# A helical minibinder against a cyanobacterial hemerythrin domain protein

The starting design is a 94-residue minibinder that lays its first two helices across a largely helical target, a hemerythrin HHE cation binding domain-containing protein from Cyanobacteriota. All structures and outcomes here come from computation, not from experiment.

Target sequence: MQISDRPLTVTNSTLSTLIAELGAECSRVQALINQLQLPSLTTNQQAEILGELLAATVHLHTHCDMDFQTLLADEMEKLPDEQK

Starting design: SEEERERVKKEIRRKIERLREEIEIVFELMEEVKLTRGSLIGFAKVFEVLIGYLKELRASLSPDMPIEAERLRKDVDILEEKRKELVAKIEANQ

Predicted structure:
């Protein structure tokens, strides 16, 4: 199988959009974690970053609901079984 | 197509429902946490982020969703008032 013949990861447009949104939020979370690791943060800066992280993790929690998980599972089921 | 427009509306309504759940989670947490200077600053930022989510979602609505647009506008007003209350408490404690 040539690399250029591989199917794209997701064909369902709704699921593809939700995955992209999840990826963007994960990148936001990672950036906030990186900011918390800085050695010279003031307590005000720490409080603001923790607030942003709280909001981001609540947003992730509601994004990763049963409807999203069902969409993922349905997409897994639709993958072809055949290797030719 | 009309079917695709109805799917987009369904997805937008689902996003609205998720944001309302997020708002409820934040209010519940704020009731459980002692309001120190640190938590006041943190929750003021939380509300700023939630307001941003609401405004972005409202801006993405099609013109044929006026009920949702007005409801989101009211949600923004409620959260803006709460955010301003927290900021005033932060400034009073400087």
């Amino acid at each position: 199988m040539q690399i250029s013949d591989r199917p794209l990861t997701v064909t369902n447009s709704t699921l593809s959009t939700l995955i992209a949104e999840l990826g963007a939020e994960c990148s936001r979370v990672q950036a906030l974690i990186n900011q918390l690791q800085l050695p010279s943060l003031t307590t005000n800066q720490q409080a603001e970053i923790l607030g942003e992280l709280l909001a981001a993790t609540v947003h992730l929690h509601t994004h990763c609901d049963m409807d999203f998980q069902t969409l993922l599972a349905d997409e897994m089921e639709k993958l072809p079984d055949e290797q030719k | 197509s009309e079917e695709e427009r109805e799917r987009v509306k369904k997805e937008i309504r689902r996003k609205i429902e998720r944001l309302r759940e997020e708002i409820e989670i934040v209010f519940e947490l704020m009731e459980e946490v002692k309001l120190t200077r640190g938590s006041l600053i943190g929750f003021a930022k939380v509300f700023e982020v939630l307001i941003g989510y609401l405004k972005e979602l409202r801006a993405s609505l099609s013109p044929d969703m006026p009920i949702e647009a007005e409801r989101l506008r009211k949600d923004v007003d409620i959260l803006e008032e709460k955010r301003k209350e927290l900021v005033a408490k932060i400034e009073a404690n400087q």

On binder helix 1, R14, K15 and R18 form salt bridges with the target's D67, E21 and D65, respectively. Binder E22 lies against target V58 and hydrogen-bonds to H59 and T62, while I25 and L29 cover target V58 and L54. Helix 2 follows the target from N44 to H59, with binder V46 over G51 and L54, and V49 over A55. Every substitution below is in the binder, and each trial is built on and compared with the running best.

## Trial 1: E17→K + R18→F + E22→D + T36→N

Computed binding goes down sharply. F18 touches target D65 but cannot replace arginine's salt bridge or its hydrogen bond to the T62 backbone. The shorter D22 turns from target H59 and T62 to H61, and the pose shifts, costing binder K15 its salt bridge. Neither K17 nor N36 engages the target.

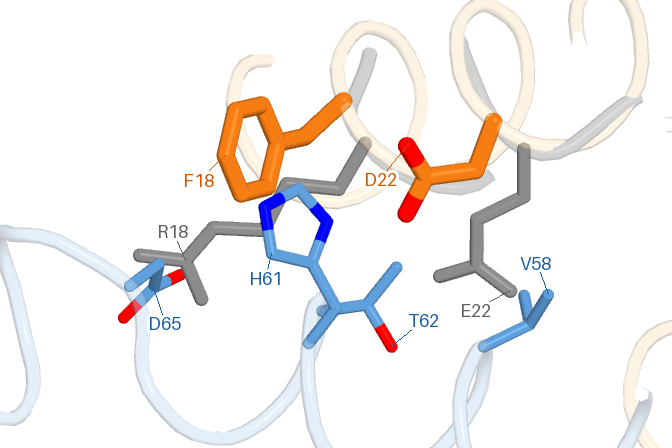
E22→D and R18→F near target V58, H61, T62 and D65, with the old binder laid onto the new pose; old side chains are gray, new ones orange and target residues blue. These views use one predicted model apiece and draw its polar contacts as dashes; the description keeps to bonds found in a majority of the models.

## Trial 2: R18→L + E22→S + G38→N + F43→Y

This variant scores far below the starting design. Binder L18 rests against target H61, T62 and D65 without polar bonds, and S22 reaches only V58. N38 merely grazes the target, and Y43 loosens the contact with target L54. The missing polar bonds on helix 1 are a plausible cause.

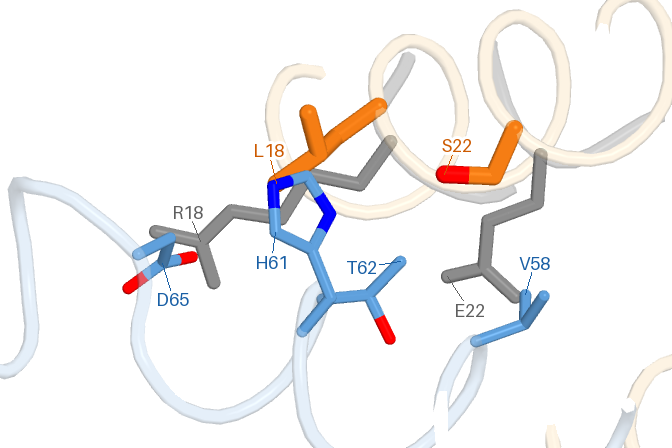
R18→L and E22→S by target V58, H61, T62 and D65, with the old binder overlaid on the new pose.

## Trial 3: E11→V + L19→Y + E22→P + V49→S

These substitutions are predicted to destabilize the complex severely. Y19 gains contact with target H59 and T62, but P22 loses the hydrogen bonds to both, and proline may also strain the helix. V11 and S49 only brush target T14 and A55, respectively.

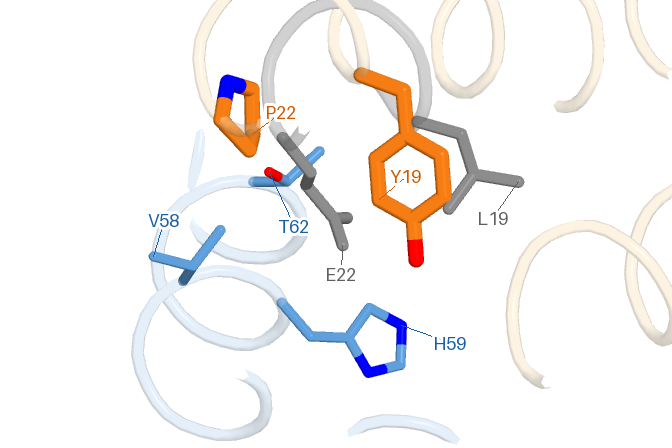
E22→P and L19→Y beside target V58, H59 and T62.

## Trial 4: E22→D + Y53→N + I78→R

The combination is predicted to be very damaging. It cannot be placed reliably on the target, so its contacts are unknown. Previously, E22 and Y53 both met target H59. I78, on helix 3, had no steady contact, so arginine there might disturb the binder's own fold.

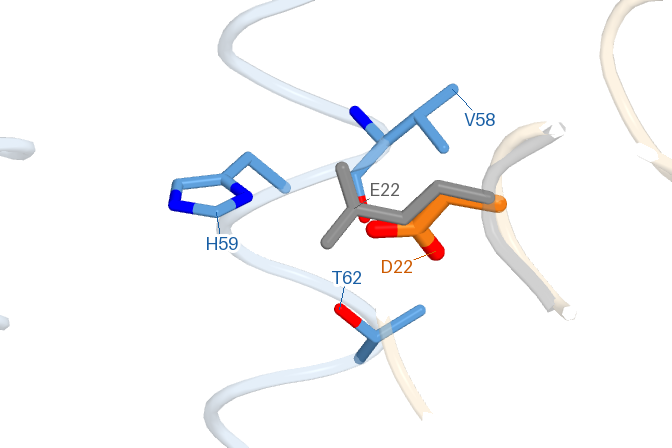
E22→D near target V58, H59 and T62, with the variant laid onto the earlier pose.

## Trial 5: R18→K + E22→D + G38→L + V46→A

Computed binding hardly moves. K18 keeps a positive charge by the target's acidic patch, pairing with D65 and D67, while D22 hydrogen-bonds to target H61 and T62. L38 settles against target T43, N44 and A47, and A46 keeps G51 but releases L54. Gains and losses seem to cancel, and the starting design remains the running best.

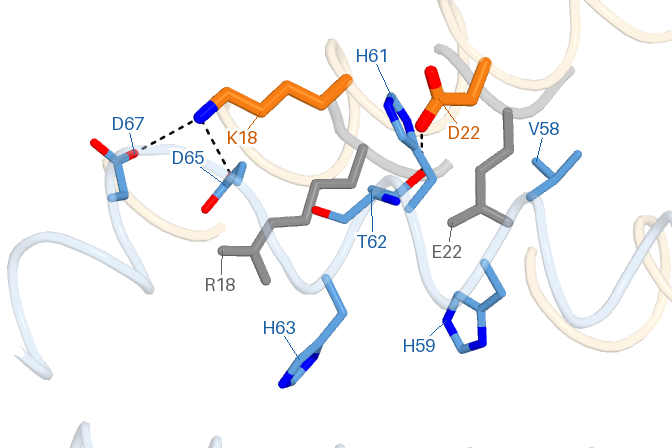
E22→D and R18→K among target V58, H59, H61, T62, H63, D65 and D67.

## Trial 6: R14→K + E22→Y + I25→Q

Here computed binding falls steeply. K14 preserves the salt bridge to target D67, and Q25 stays on V58 while adding a hydrogen bond to H61. The bulky Y22 bonds to the backbone of target A55, giving up the bonds to H59 and T62. New hydrogen bonds apparently do not make up for those.

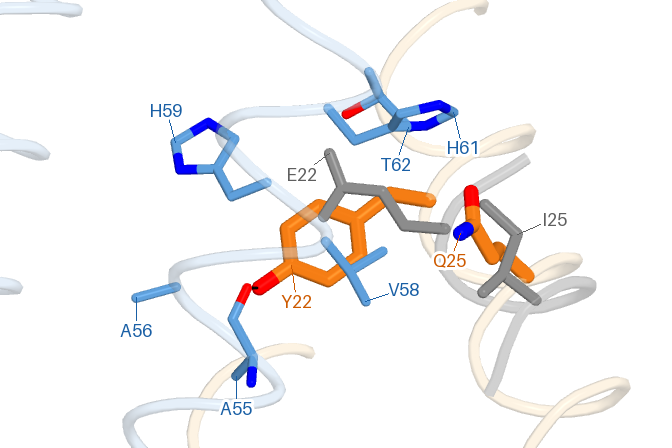
E22→Y and I25→Q with target A55, A56, V58, H59, H61 and T62.

## Trial 7: E22→T + K45→R + V46→Q + V49→I

The result scores well below the running best, and its placement is too uncertain to read contacts from. Threonine removes the carboxylate that served target H59 and T62, while the other substitutions enlarge side chains facing target G51 and A55. Either could be responsible.

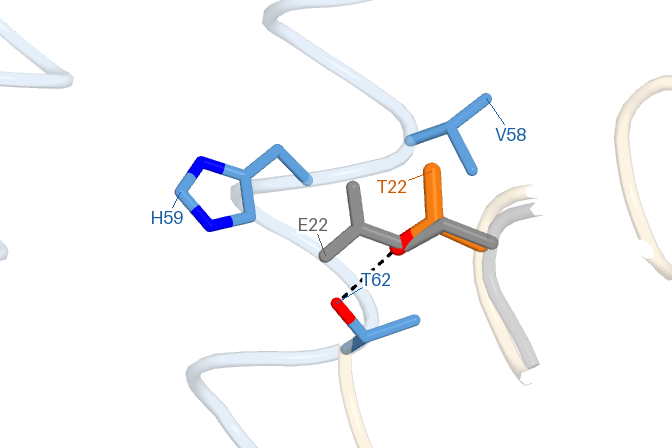
E22→T next to target V58, H59 and T62.

## Trial 8: E11→L + R14→H + V46→L

This set is predicted to be tolerated, with no gain, and is not kept. H14 trades the salt bridge to target D67 for a hydrogen bond, and L11 moves from target T14 to D67. L46 retains target G51 and L54 and adds A55, so there is room for more than valine.

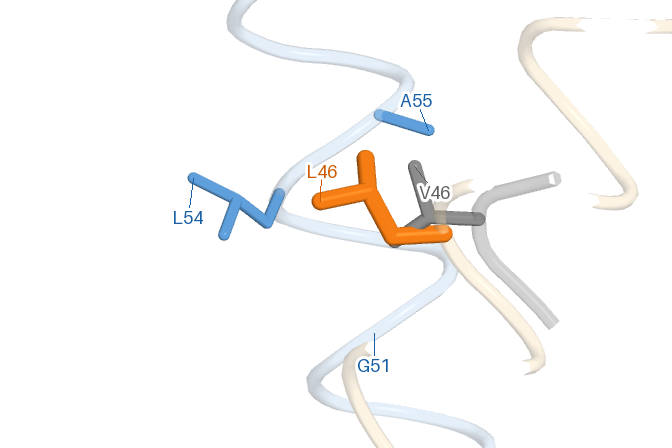
V46→L against target G51, L54 and A55.

## Trial 9: K15→Q + R18→E + E21→M + V49→G

A large drop in computed binding follows. Q15 loses the salt bridge to target E21, and E18 puts a negative charge where arginine paired with target D65, which probably repels. M21 scarcely reaches target T62, and G49 leaves target A55 uncovered.

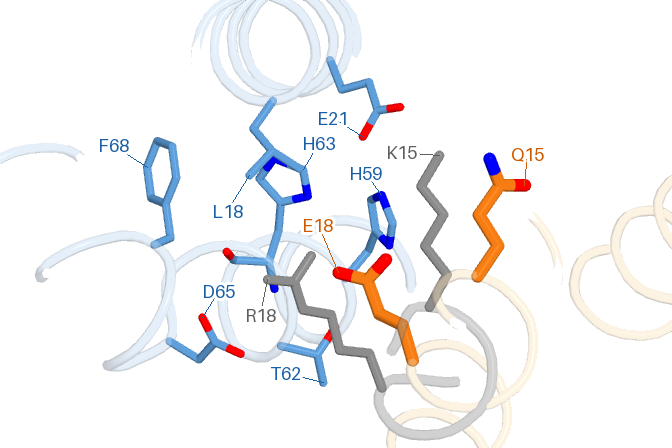
R18→E and K15→Q near target L18, E21, H59, T62, H63, D65 and F68.

## Trial 10: E17→R + G38→Q + V46→A

Computed binding goes up, and all three substitutions enter the running best. Where glycine only skimmed target A47, Q38 lies against T43 and A47 and hydrogen-bonds to N44. A46 keeps target G51 and lets go of L54. R17 has no steady contact, though its charge may suit this acidic target. Q38 is the most visible gain, but its contribution is not isolated.

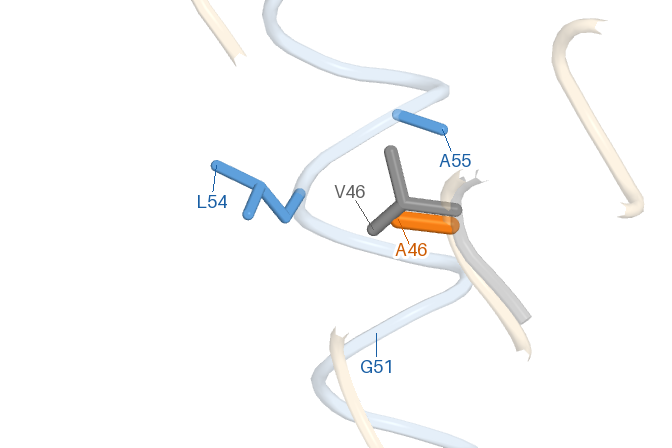
V46→A facing target G51, L54 and A55.

## Trial 11: E11→L + R18→I + E22→D + Y53→N

Together these are predicted to stabilize the complex, and the variant becomes the running best. Position 11, which had lost its contact, now sets leucine against target T17 and L18. I18 keeps only nonpolar contact with target T62, D22 preserves the hydrogen bonds to H59 and T62, and N53 leaves the interface.

The neighbouring arginines rearrange: binder R7 bonds to target S13, R14 reaches target L18, D65 and the H63 backbone, and R17 pairs with D65 and D67. They seem to take over the job of R18. D22 and N53 also appeared in trial 4, so that loss probably reflects R78 or the different background.

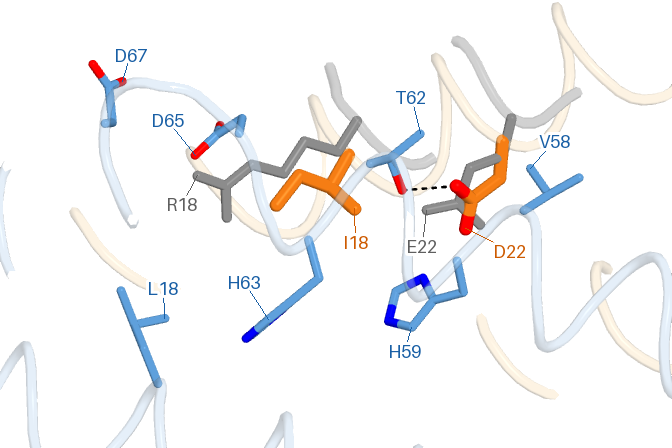
E22→D and R18→I with target L18, V58, H59, T62, H63, D65 and D67.

## Trial 12: L11→M + R14→S + D22→Q

The changes are predicted to be highly damaging. M11 and S14 both lose hold of the target, and the unchanged R7 and R17 lose their bonds to target S13 and D65. Q22 still hydrogen-bonds to target T62, but not to H59. The early turns of helix 1 appear to work as a unit.

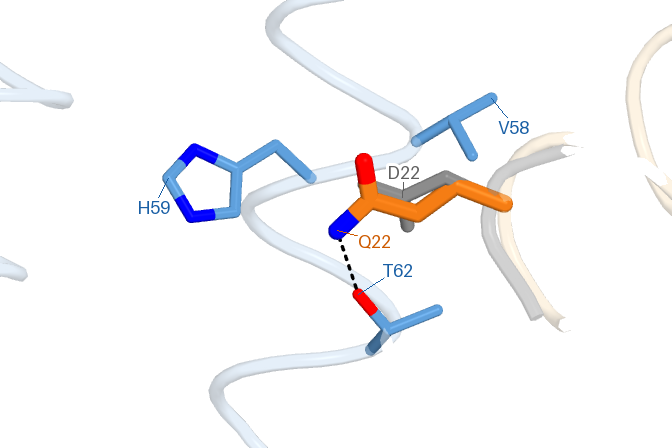
D22→Q beside target V58, H59 and T62.

## Trial 13: R14→K + F43→L + K45→E

Computed binding drops a long way. K14 keeps the charge but only grazes target D65, reproducing none of arginine's bonds. L43 no longer reaches target L54. E45 withdraws from target E48 and E52, as expected of an acid facing acids.

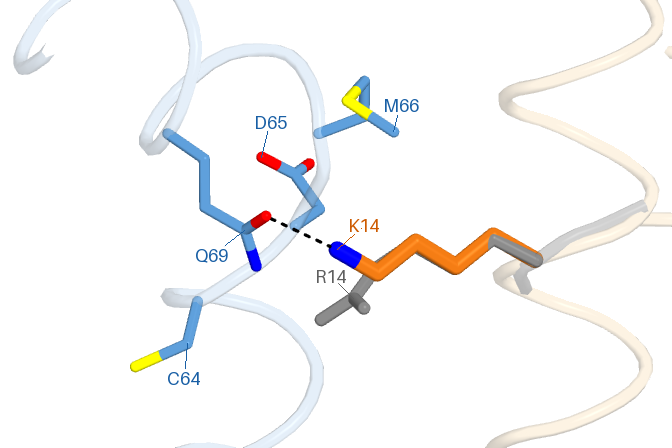
R14→K near target C64, D65, M66 and Q69, with the old binder overlaid on the new pose.

## Trial 14: R7→N + R14→N + R17→Q + V26→A

This variant scores below the running best. The neutral amides make no steady contact, so the arginines' bonds to target S13, H63, D65 and D67 vanish, and binder L11 comes away too. A26 gives up a marginal touch on target V58. The contacts do not explain why the loss is milder than in trial 12.

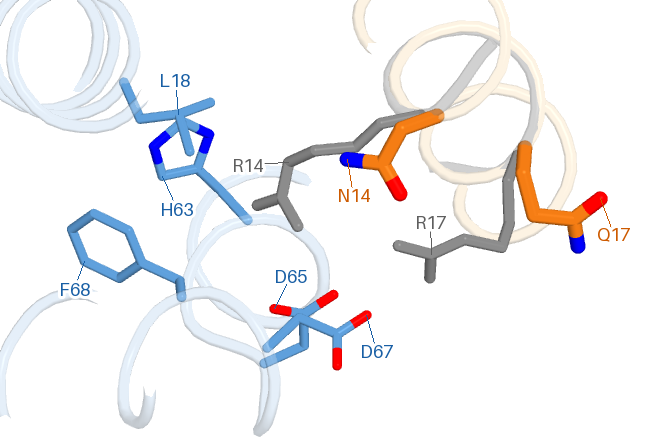
R14→N and R17→Q opposite target L18, H63, D65, D67 and F68.

## Trial 15: L19→F + E21→L + Q38→N + A46→G

Predicted binding is essentially level, and the running best stands. F19 makes firmer contact with target H59, and L21 rests on target T62 as glutamate did. The shorter N38 loses the hydrogen bond to target N44, and G46 only skims G51 and A55. The added nonpolar contact may offset these losses.

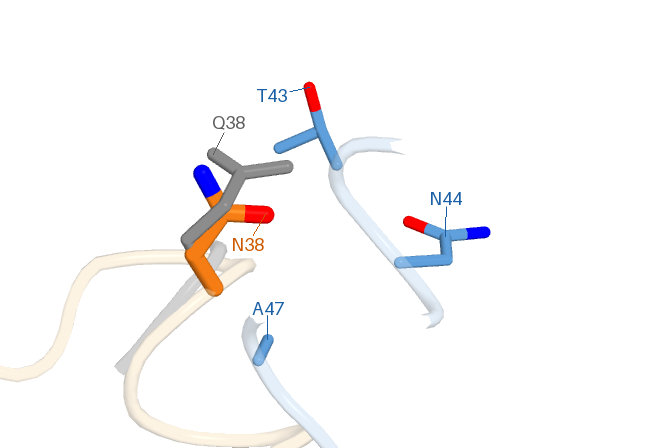
Q38→N by target T43, N44 and A47.

## Trial 16: R7→Y + R17→E + D22→P + A46→I

The complex is predicted to be strongly destabilized. E17 forfeits the salt bridges to target D65 and D67, and P22 the hydrogen bonds to H59 and T62. Y7 holds target S13 and T14, and I46 regains L54, but these seem poor compensation for the lost polar anchors.

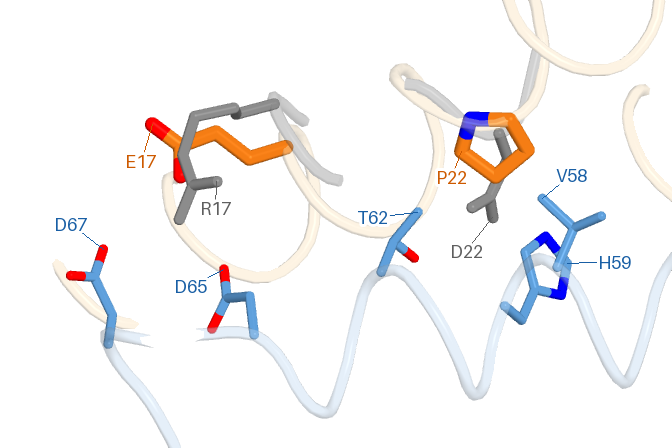
D22→P and R17→E with target V58, H59, T62, D65 and D67.

## Trial 17: K15→Y + I18→Y + R37→T

Computed binding goes down heavily, and no trustworthy arrangement of the complex emerges. Y15 removes the charge that paired with target E21, and Y18 may be too bulky where isoleucine met target T62. R37 had only brushed target N44, making its loss a less obvious cause.

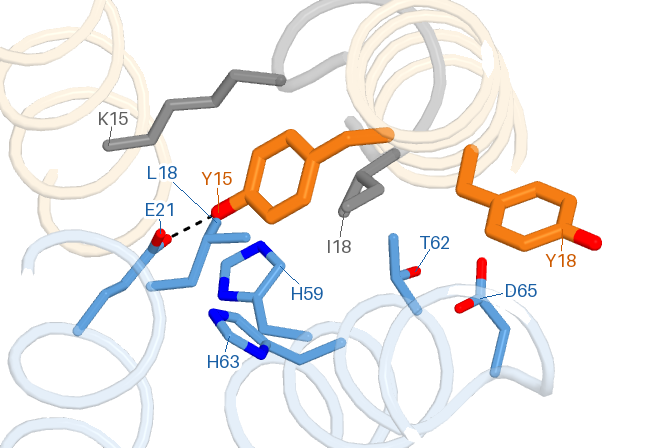
I18→Y and K15→Y near target L18, E21, H59, T62, H63 and D65.

## Trial 18: R14→K + L29→S + V49→L

The variant scores far below the running best. The pose shifts, with K14 pairing with target D67 in place of D65 and binder L11 leaving target T17 and L18. S29 abandons the nonpolar contact with target L54. L49 keeps valine's partners, target E52 and A55, so the visible disruption lies on helix 1.

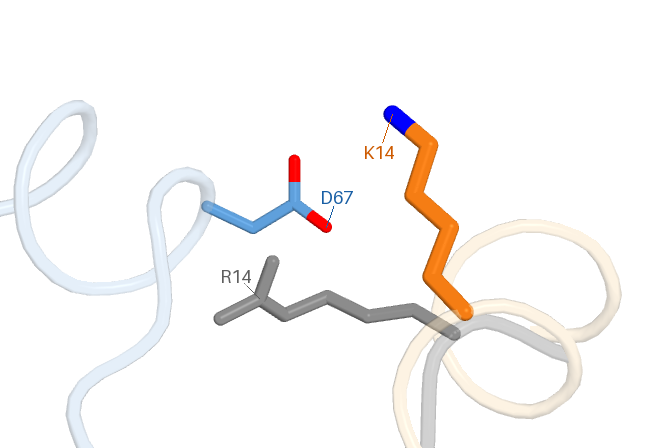
R14→K at target D67, with the old binder overlaid on the new pose.

## Trial 19: R17→T + I41→T + K45→R + A46→G

Computed binding goes down. R45 gains a salt bridge to target E52, and T41 keeps A47 while adding E48. However, T17 loses the salt bridges to target D65 and D67, G46 makes only glancing contact, and binder Q38 loses its bond to target N44. These losses probably outweigh the new charge pair.

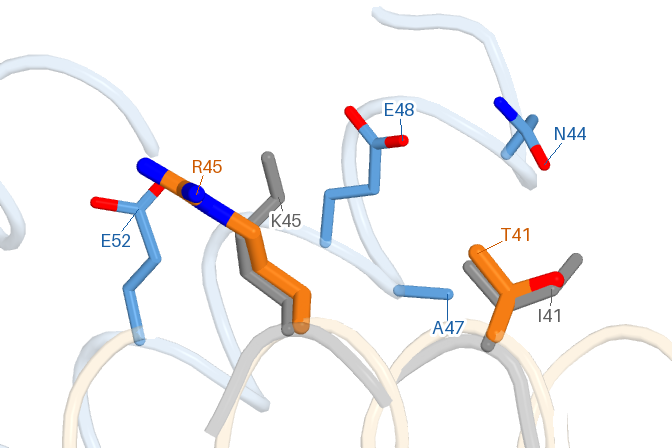
K45→R and I41→T facing target N44, A47, E48 and E52.

## The final design

The best design overall comes from trial 11 and carries E11→L + E17→R + R18→I + E22→D + G38→Q + V46→A + Y53→N. It scores above the starting design, and its interface is predicted with confidence.

Final design: SEEERERVKKLIRRKIRILREDIEIVFELMEEVKLTRQSLIGFAKAFEVLIGNLKELRASLSPDMPIEAERLRKDVDILEEKRKELVAKIEANQ

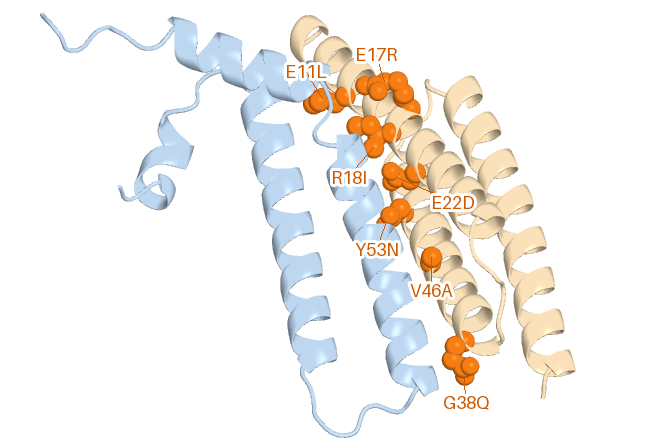
The whole final complex, with the target pale blue, the binder pale orange and side chains that differ from the start as orange spheres.

## What this target wants from a binder

Because substitutions always came in groups, preferences at single positions are inferences. The predictions favor positive charge on helix 1 facing the target's acids: binder R14 and R17 at target D65 and D67, and K15 at target E21. With those arginines in place, isoleucine suits position 18, and leucine at 11 covers target T17 and L18. At binder position 22 they favor aspartate or glutamate, hydrogen-bonding around target H59 and T62; every variant without an acid there scores far lower.

The predictions also favor nonpolar cover from binder I25, L29, F43 and V49 over target L54, A55 and V58, with K45 beside target E48 and E52. Glutamine at binder position 38 can reach target N44, though that bond appears dispensable. Position 46 accepts alanine or leucine, and tyrosine at 53 is not required.

The modelled results argue against introducing acids at binder positions 18 and 45 or restoring one at 17, against aromatics at 18 and proline at 22, and against assuming that lysine can stand in for R14.